Designing a nanobody against a DUF4258 protein from Gimesia

The target is a DUF4258 domain-containing protein from the bacterium Gimesia, possibly a single domain of it.

Target sequence: MPTTHTAEKRVRRAEEYRTRFQTKRDPEALNWILKNRLHSGMSRNSVEKEIGEEGEFQEASKWLKATGGTFRTSDDAYRWGPDESGRSVYLIFRDDVLVNFDPKDFDLD

The binder is a nanobody, a lone antibody variable domain with three binding loops, CDR1 to CDR3. Residues are numbered sequentially along each chain, not by an antibody scheme.

Starting design: QVQLVESGGGLVQAGDSLTLSCAASGRTFSLYIMGWFRQHPGKEREFVASINRSGRSTYYADSVKGRFTISRDDVKNMVYLQMNSLKPEDTAVYYCAATKNIFPLLAPEIVDYWGQGTQVTVSS

The site on the target includes a helix bearing Trp63, a loop from Thr67 to Phe71, a strand bearing Tyr90 and Ile92, and an acidic tail around Asp105. At the start, the binder's CDR3 pairs with the strand and reaches Trp63, while CDR2 meets the loop and the tail. All structures and outcomes here come from computation, not measurement. Each step makes replacements in the binder and is compared with the best design so far.

Does binding get worse or better with Arg56Phe + Asn101Lys + Pro104Phe?

Result: worse, most likely. The variant cannot be placed reliably on the target. It gives up Arg56's salt bridge to target Asp102, Asn101's hydrogen bond to the backbone of target Ser88, and Pro104's fit against target Phe71 and Ile92. Any of these could matter.

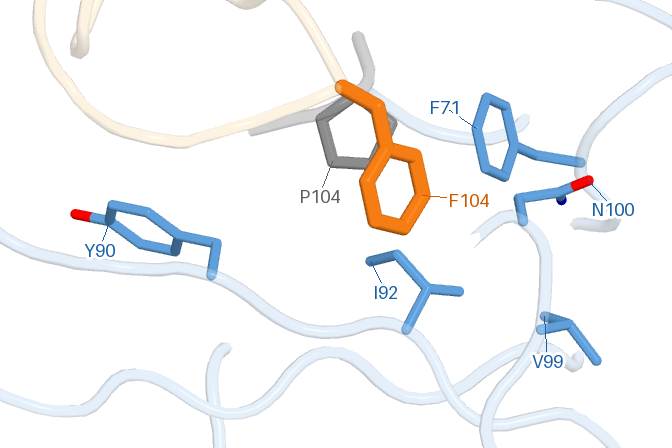
Pro104Phe near target Phe71, Tyr90 and Ile92, with the old side chain gray, the new one orange and target residues blue. In every panel, a dashed line is a polar contact in that particular model; the text counts only contacts that most of the models share.

Is Lys100Gln + Ala107Val at least as good as the best design so far?

Result: yes, it is predicted to roughly match it. These CDR3 positions keep their partners, with Gln100 against target Arg87 and Val107 against target Trp63, while a few CDR2 contacts slip. The starting design stays.

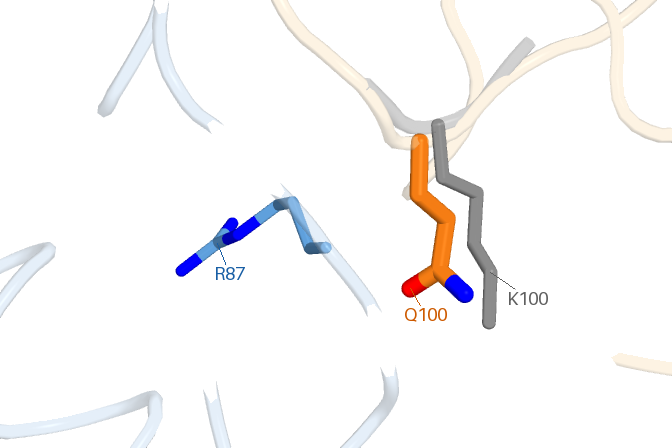
Lys100Gln beside target Arg87.

What does Arg53Phe + Phe103Ala + Ala107Phe do to binding?

Result: it is predicted to enhance binding. In CDR2, Arg53 hydrogen-bonded to the tail's backbone but sat near target Arg87, another positive charge. Phe53 removes that likely repulsion and lies against target Asp105, Phe106 and Leu108. In CDR3, Ala103 keeps only target Tyr90, while Phe107 sets a ring against target Trp63. The credit cannot be divided, and all three are carried forward.

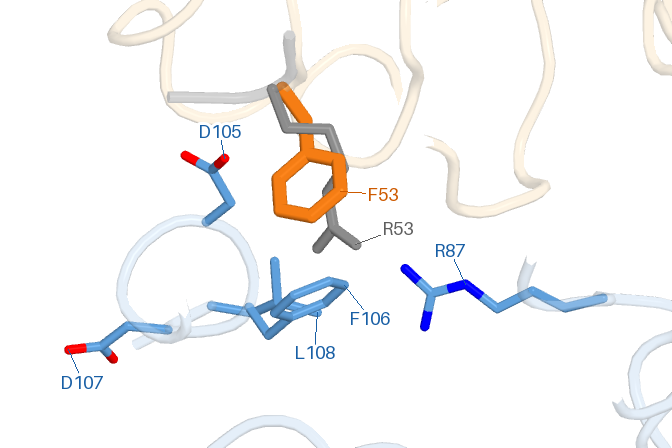
Arg53Phe with target Arg87 and the tail from Asp105 to Leu108.

How does Ala103Val + Phe107Val + Ile110Val alter the interaction?

Result: the modelled interaction is diminished. The partners are unchanged, target Tyr90 for Val103 and Val110 and target Trp63 for Val107. Valine is smaller than the old residues at 107 and 110, so it may cover these aromatic rings less well.

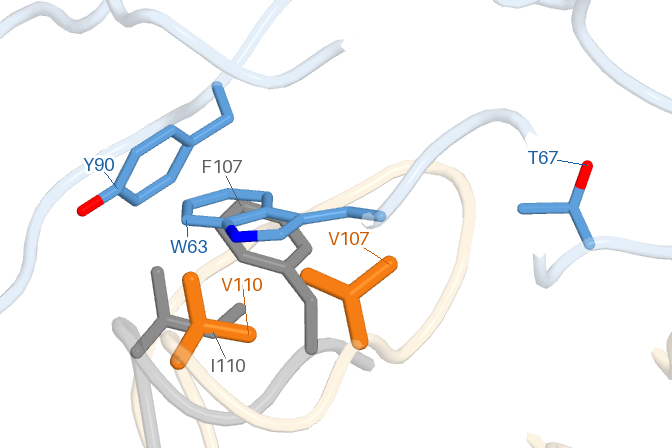
Phe107Val and Ile110Val near target Trp63 and Tyr90.

Briefly: Ser57Asp + Asn101Lys + Phe107Tyr and binding?

Result: predicted to impair it severely. No dependable complex emerges. Ser57 had hydrogen-bonded to target Asp105, and Phe107 had touched target Trp63. Asn101Lys is common to both unplaced variants, suggesting that a long, charged side chain fits poorly beside target Ser88 and Tyr90.

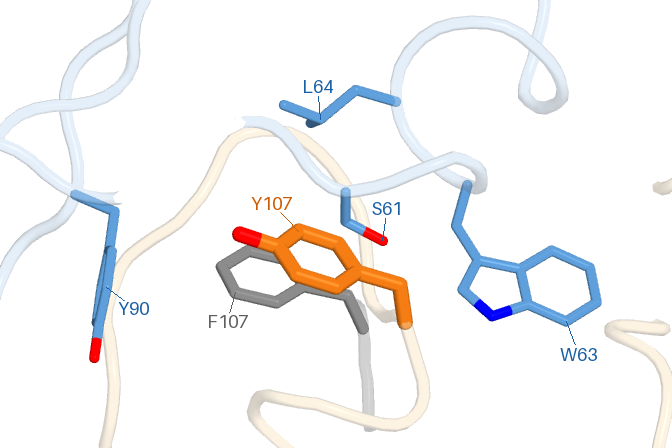
Phe107Tyr near target Trp63, Leu64 and Tyr90.

Is Leu31Tyr + Ser57Asp + Tyr59Glu a weaker or stronger partner for the target?

Result: stronger, by prediction. In CDR1, Tyr31 keeps leucine's contact with target Leu108. In CDR2, Glu59 trades a contact with target Phe71 for a hydrogen bond to target Thr70, and the binder's Phe107 now also reaches target Gln58. Asp57 swaps a hydrogen bond for a seemingly unfavorable spot near the negative target Asp102 and Asp105, so it may simply be tolerated. All three are kept.

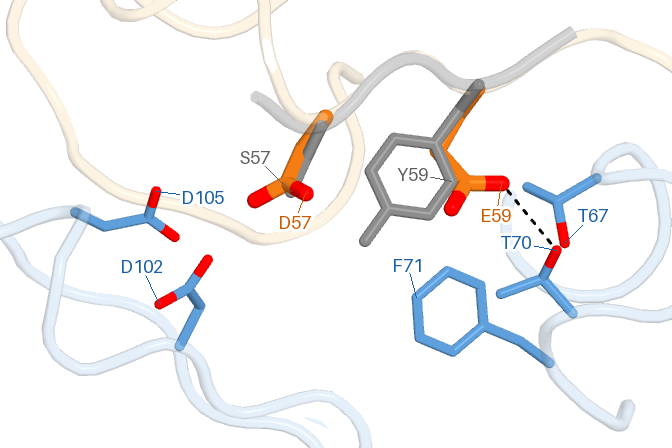
Tyr59Glu and Ser57Asp with target Thr70, Phe71, Asp102 and Asp105.

Does binding get worse or better with Asp57Ser + Leu105Phe?

Result: most likely neither. Ser57 removes the like-charge pairing but finds no lasting partner. Phe105 in CDR3 touches the same target residues as leucine did, Trp63, Leu64, Thr67 and Phe71, so this largely hydrophobic patch seems to accept either. Neither replacement is kept.

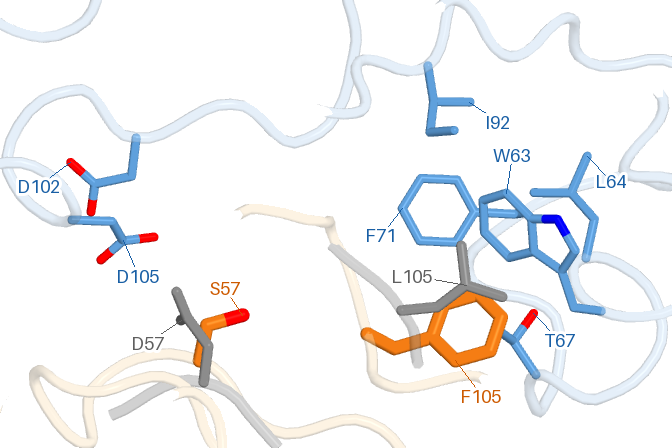
Leu105Phe and Asp57Ser with target Trp63, Leu64, Phe71 and Asp105.

Does Phe53Ile + Pro108Gln + Ile110Thr hold its own against the best design so far?

Result: no, it is predicted to fall far short. Ile53 only grazes target Asp105 and Leu108, where the ring rested. Gln108 loses proline's contact with target Trp63, and Thr110 offers target Tyr90 a smaller, more polar surface. Nonpolar contact appears to thin in all three places.

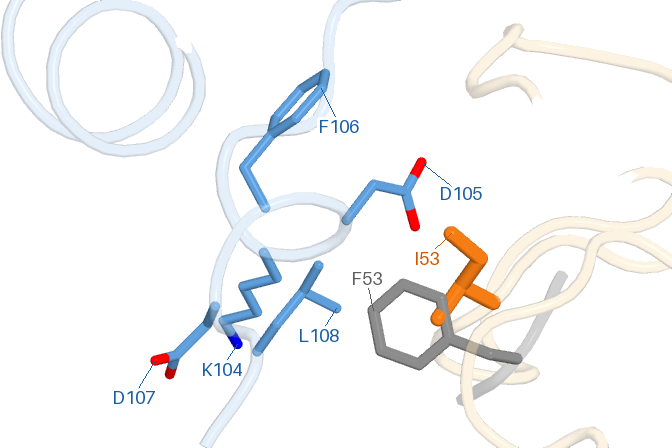
Phe53Ile beside the target's tail, from Lys104 to Leu108.

What does Tyr31Lys + Ile33Glu + Phe107Ala do to binding?

Result: it is expected to impair binding. Lys31 leaves target Leu108, and position 33 has no stable contact before or after. Phe107 spanned target Gln58, Trp63 and Tyr90, but alanine reaches only Trp63, and the binder's Pro108 and Glu109 lose hold of that tryptophan. The missing ring is a plausible cause.

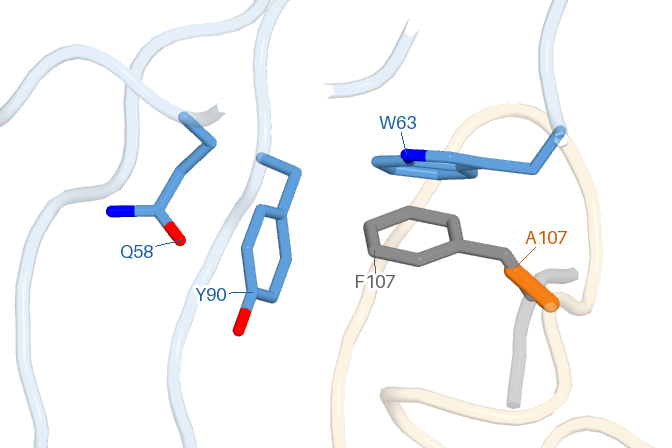
Phe107Ala with target Gln58, Trp63 and Tyr90.

How does Arg56Glu + Lys100Arg + Pro108Asn alter the interaction?

Result: the predicted interaction is greatly diminished, with no trustworthy placement. Previously, Arg56 skimmed target Lys104, Lys100 hydrogen-bonded to the backbone of target Ser85, and Pro108 touched target Trp63. Losing proline may loosen CDR3, but the contacts cannot single out a cause.

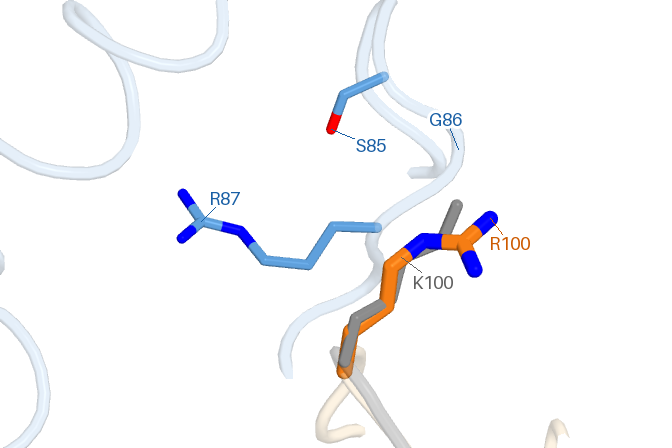
Lys100Arg, laid onto the earlier design's pose, near target Ser85, Gly86 and Arg87.

Briefly: Asn101Val + Ala103Gly + Leu105Pro and binding?

Result: predicted to impair it badly. Again the binder finds no convincing position. Valine has no side-chain group to hydrogen-bond with target Ser88, glycine removes the methyl against target Tyr90, and proline shortens the side chain beside target Trp63 and Leu64. Glycine and proline may also reshape CDR3.

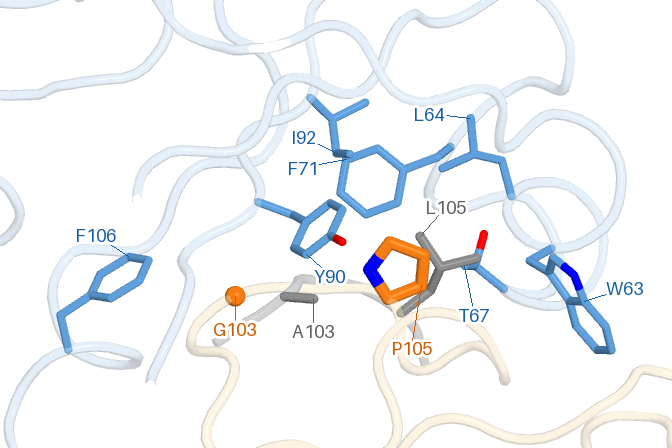
Leu105Pro and Ala103Gly near target Trp63, Leu64, Phe71 and Tyr90.

Is Tyr31Lys + Glu59Leu a weaker or stronger partner?

Result: stronger, the prediction suggests. Leu59 gives up the hydrogen bond to target Thr70 and nestles against both Thr67 and Thr70, whose methyl groups should suit it. The binder's framework Phe37 also meets target Trp63. Lys31 loses target Leu108 and has no lasting contact, so leucine is the likelier contributor, though it is not tested alone. Both are carried forward.

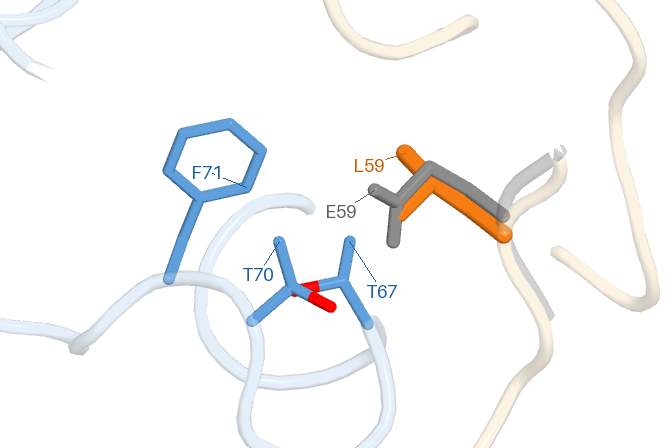
Glu59Leu with target Thr67, Thr70 and Phe71.

Does binding get worse or better with Arg56Lys + Pro104Tyr + Phe107Ala?

Result: much worse, most likely. Lys56 drops the contact with target Lys104. Tyr104 gains hydrogen bonds to target Asp105 and the backbone of target Asp102, but leaves target Ile92. Ala107 again reaches only target Trp63. The new polar contacts apparently cannot make up for the lost packing.

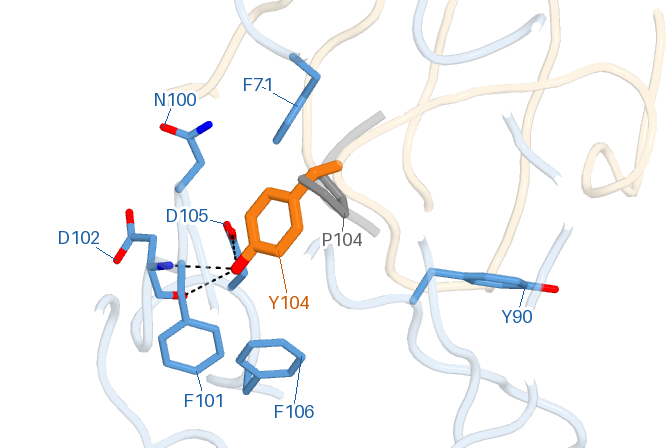
Pro104Tyr among target Phe71, Phe101, Asp102 and Asp105.

Is Phe53Ile + Leu59Asp + Ile110Tyr at least as good as the best design so far?

Result: no, it is computed to fall far short. Ile53 again hardly meets the tail, and the short, charged Asp59 only brushes target Thr70. Tyr110 stays on target Tyr90, but the binder's Phe107 loses that residue and target Gln58, perhaps crowded by the new ring.

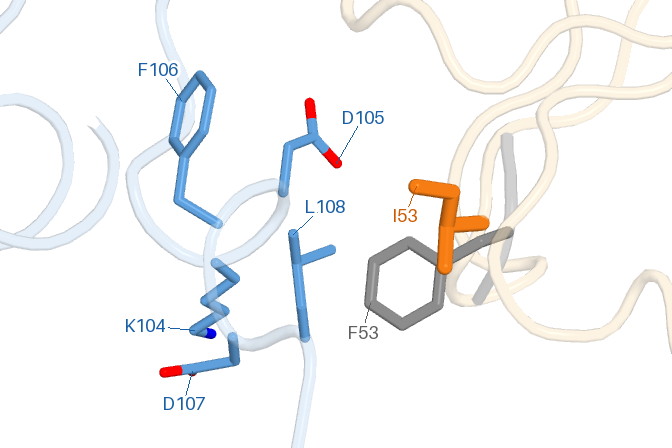
Phe53Ile beside target Asp105, Phe106, Asp107 and Leu108.

What does Asn52Arg + Leu105Pro do to binding?

Result: it is predicted to impair binding sharply. In CDR2, Arg52 turns a faint contact with target Asp105 into a salt bridge, and Pro105 keeps most of leucine's partners, exchanging target Ile92 for Phe71. However, the binder's Asn101 and Ile102 lose their side contacts with target Tyr90 and Arg87, hinting that proline distorts CDR3.

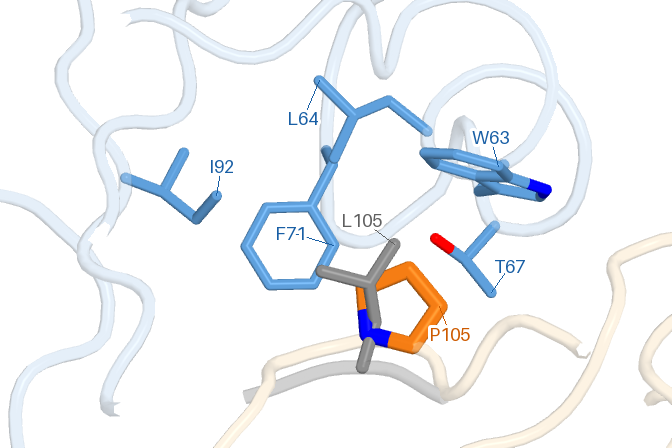
Leu105Pro with target Trp63, Leu64, Thr67, Phe71 and Ile92.

How does Phe53His + Asn101Tyr + Ala103Ile alter the interaction?

Result: the interaction is expected to be much diminished, and no reliable arrangement is found. Histidine puts a smaller, more polar ring where Phe53 met the tail, while the other two add bulk where CDR3 lies close to target Ser88 and Tyr90. Every variant that replaces Asn101 has gone unplaced, though each carries other replacements too.

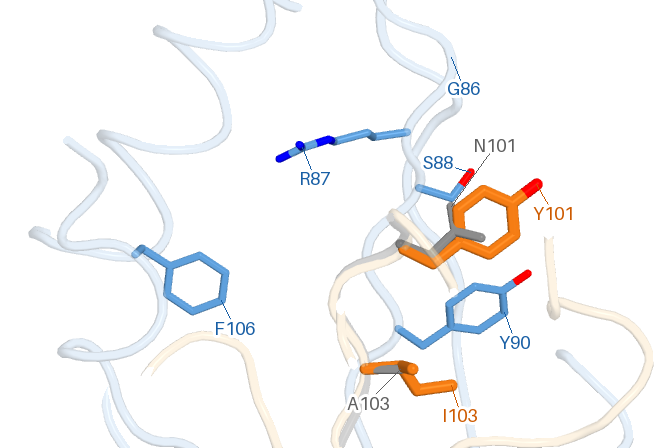
Asn101Tyr and Ala103Ile near target Arg87, Ser88 and Tyr90.

Briefly: Lys31Arg + Pro104Gly and binding?

Result: predicted to impair it. Arg31 gains contact with target Leu108, including a hydrogen bond to its backbone. Gly104, though, loses target Ile92 and scarcely reaches target Phe71. Proline probably supplies both a snug nonpolar fit and a stiffer loop.

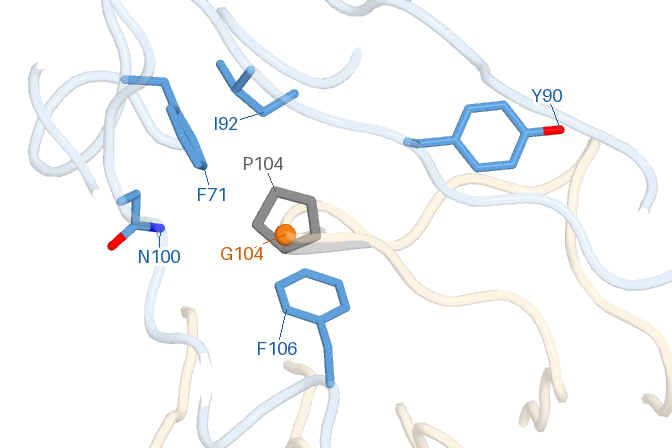
Pro104Gly near target Phe71, Tyr90 and Ile92.

Is Asn52Lys + Phe53Tyr + Ile102Val a weaker or stronger partner?

Result: apparently neither, going by the prediction. Lys52 forms a salt bridge with target Asp105. Tyr53 keeps a ring on the tail, touching target Leu108 and hydrogen-bonding to the backbone of target Asp105. Val102 preserves the backbone pairing with target Ser88 and Tyr90, which needs no side-chain atoms. With no net gain, these are not kept.

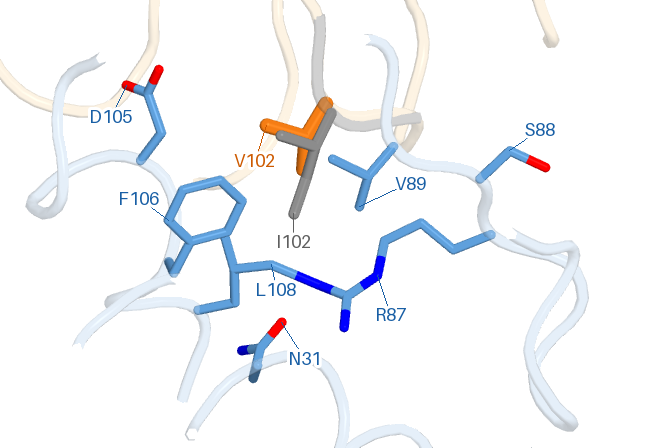
Ile102Val with target Ser88, Val89, Asp105 and Phe106.

Does binding get worse or better with Lys31Val + Phe53Val + Leu59Tyr?

Result: much worse, most likely. Position 31 remains out of steady contact, and Val53 loses the tail, probably for lack of reach. Tyr59 keeps target Thr70 but not Thr67, and the binder's Leu105 slips off target Leu64.

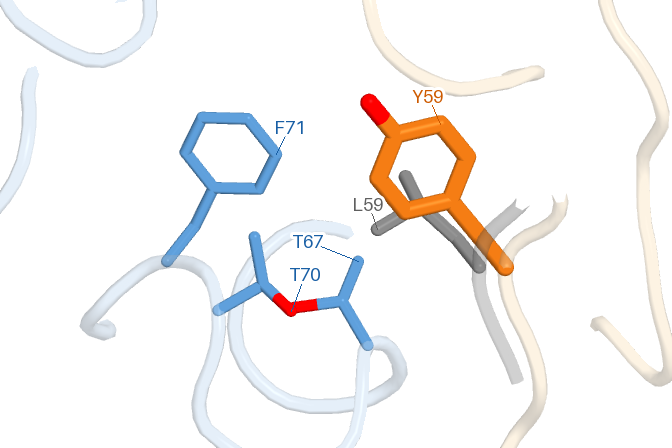
Leu59Tyr with target Thr67, Thr70 and Phe71.

The overall best is the design made with Tyr31Lys + Glu59Leu. Relative to the start it carries Leu31Lys + Arg53Phe + Ser57Asp + Tyr59Leu + Phe103Ala + Ala107Phe. It is predicted to bind far better, with a confidently modelled interface.

Final design: QVQLVESGGGLVQAGDSLTLSCAASGRTFSKYIMGWFRQHPGKEREFVASINFSGRDTLYADSVKGRFTISRDDVKNMVYLQMNSLKPEDTAVYYCAATKNIAPLLFPEIVDYWGQGTQVTVSS

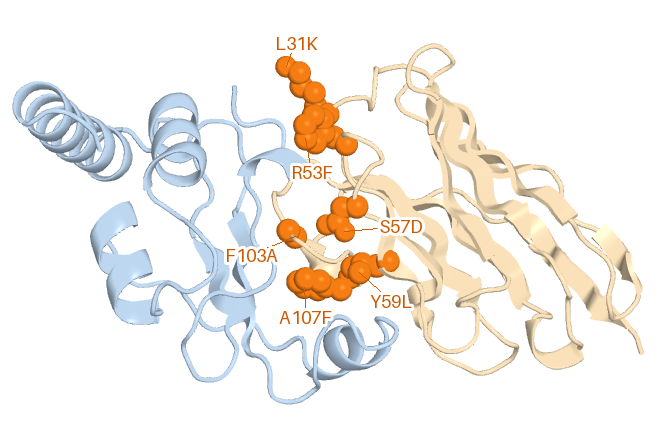
The final complex, with the target pale blue, the binder pale orange and side chains that differ from the start as orange spheres.

The predictions favor a binder whose CDR3 lies along the target's strand and covers its aromatic residues. That means Asn101 bonded to the backbone of target Ser88, isoleucine or valine at 102 for backbone pairing, a small Ala103 against target Tyr90, and Pro104 against target Phe71 and Ile92. Around target Trp63 and Tyr90 they favor leucine or phenylalanine at 105, together with Phe107, Pro108 and Ile110. In CDR2, they favor phenylalanine or tyrosine at 53 for the target's tail, and leucine at 59 for target Thr67 and Thr70. Positions 31 and 57 seem more forgiving.

Since replacements always come in groups, these preferences are inferences. The predictions argue against replacing Asn101 or Pro104, putting proline at 105, or exchanging the rings at 53 and 107 for smaller aliphatic side chains. They also suggest that a new salt bridge or hydrogen bond is not worth the loss of close nonpolar packing on this target.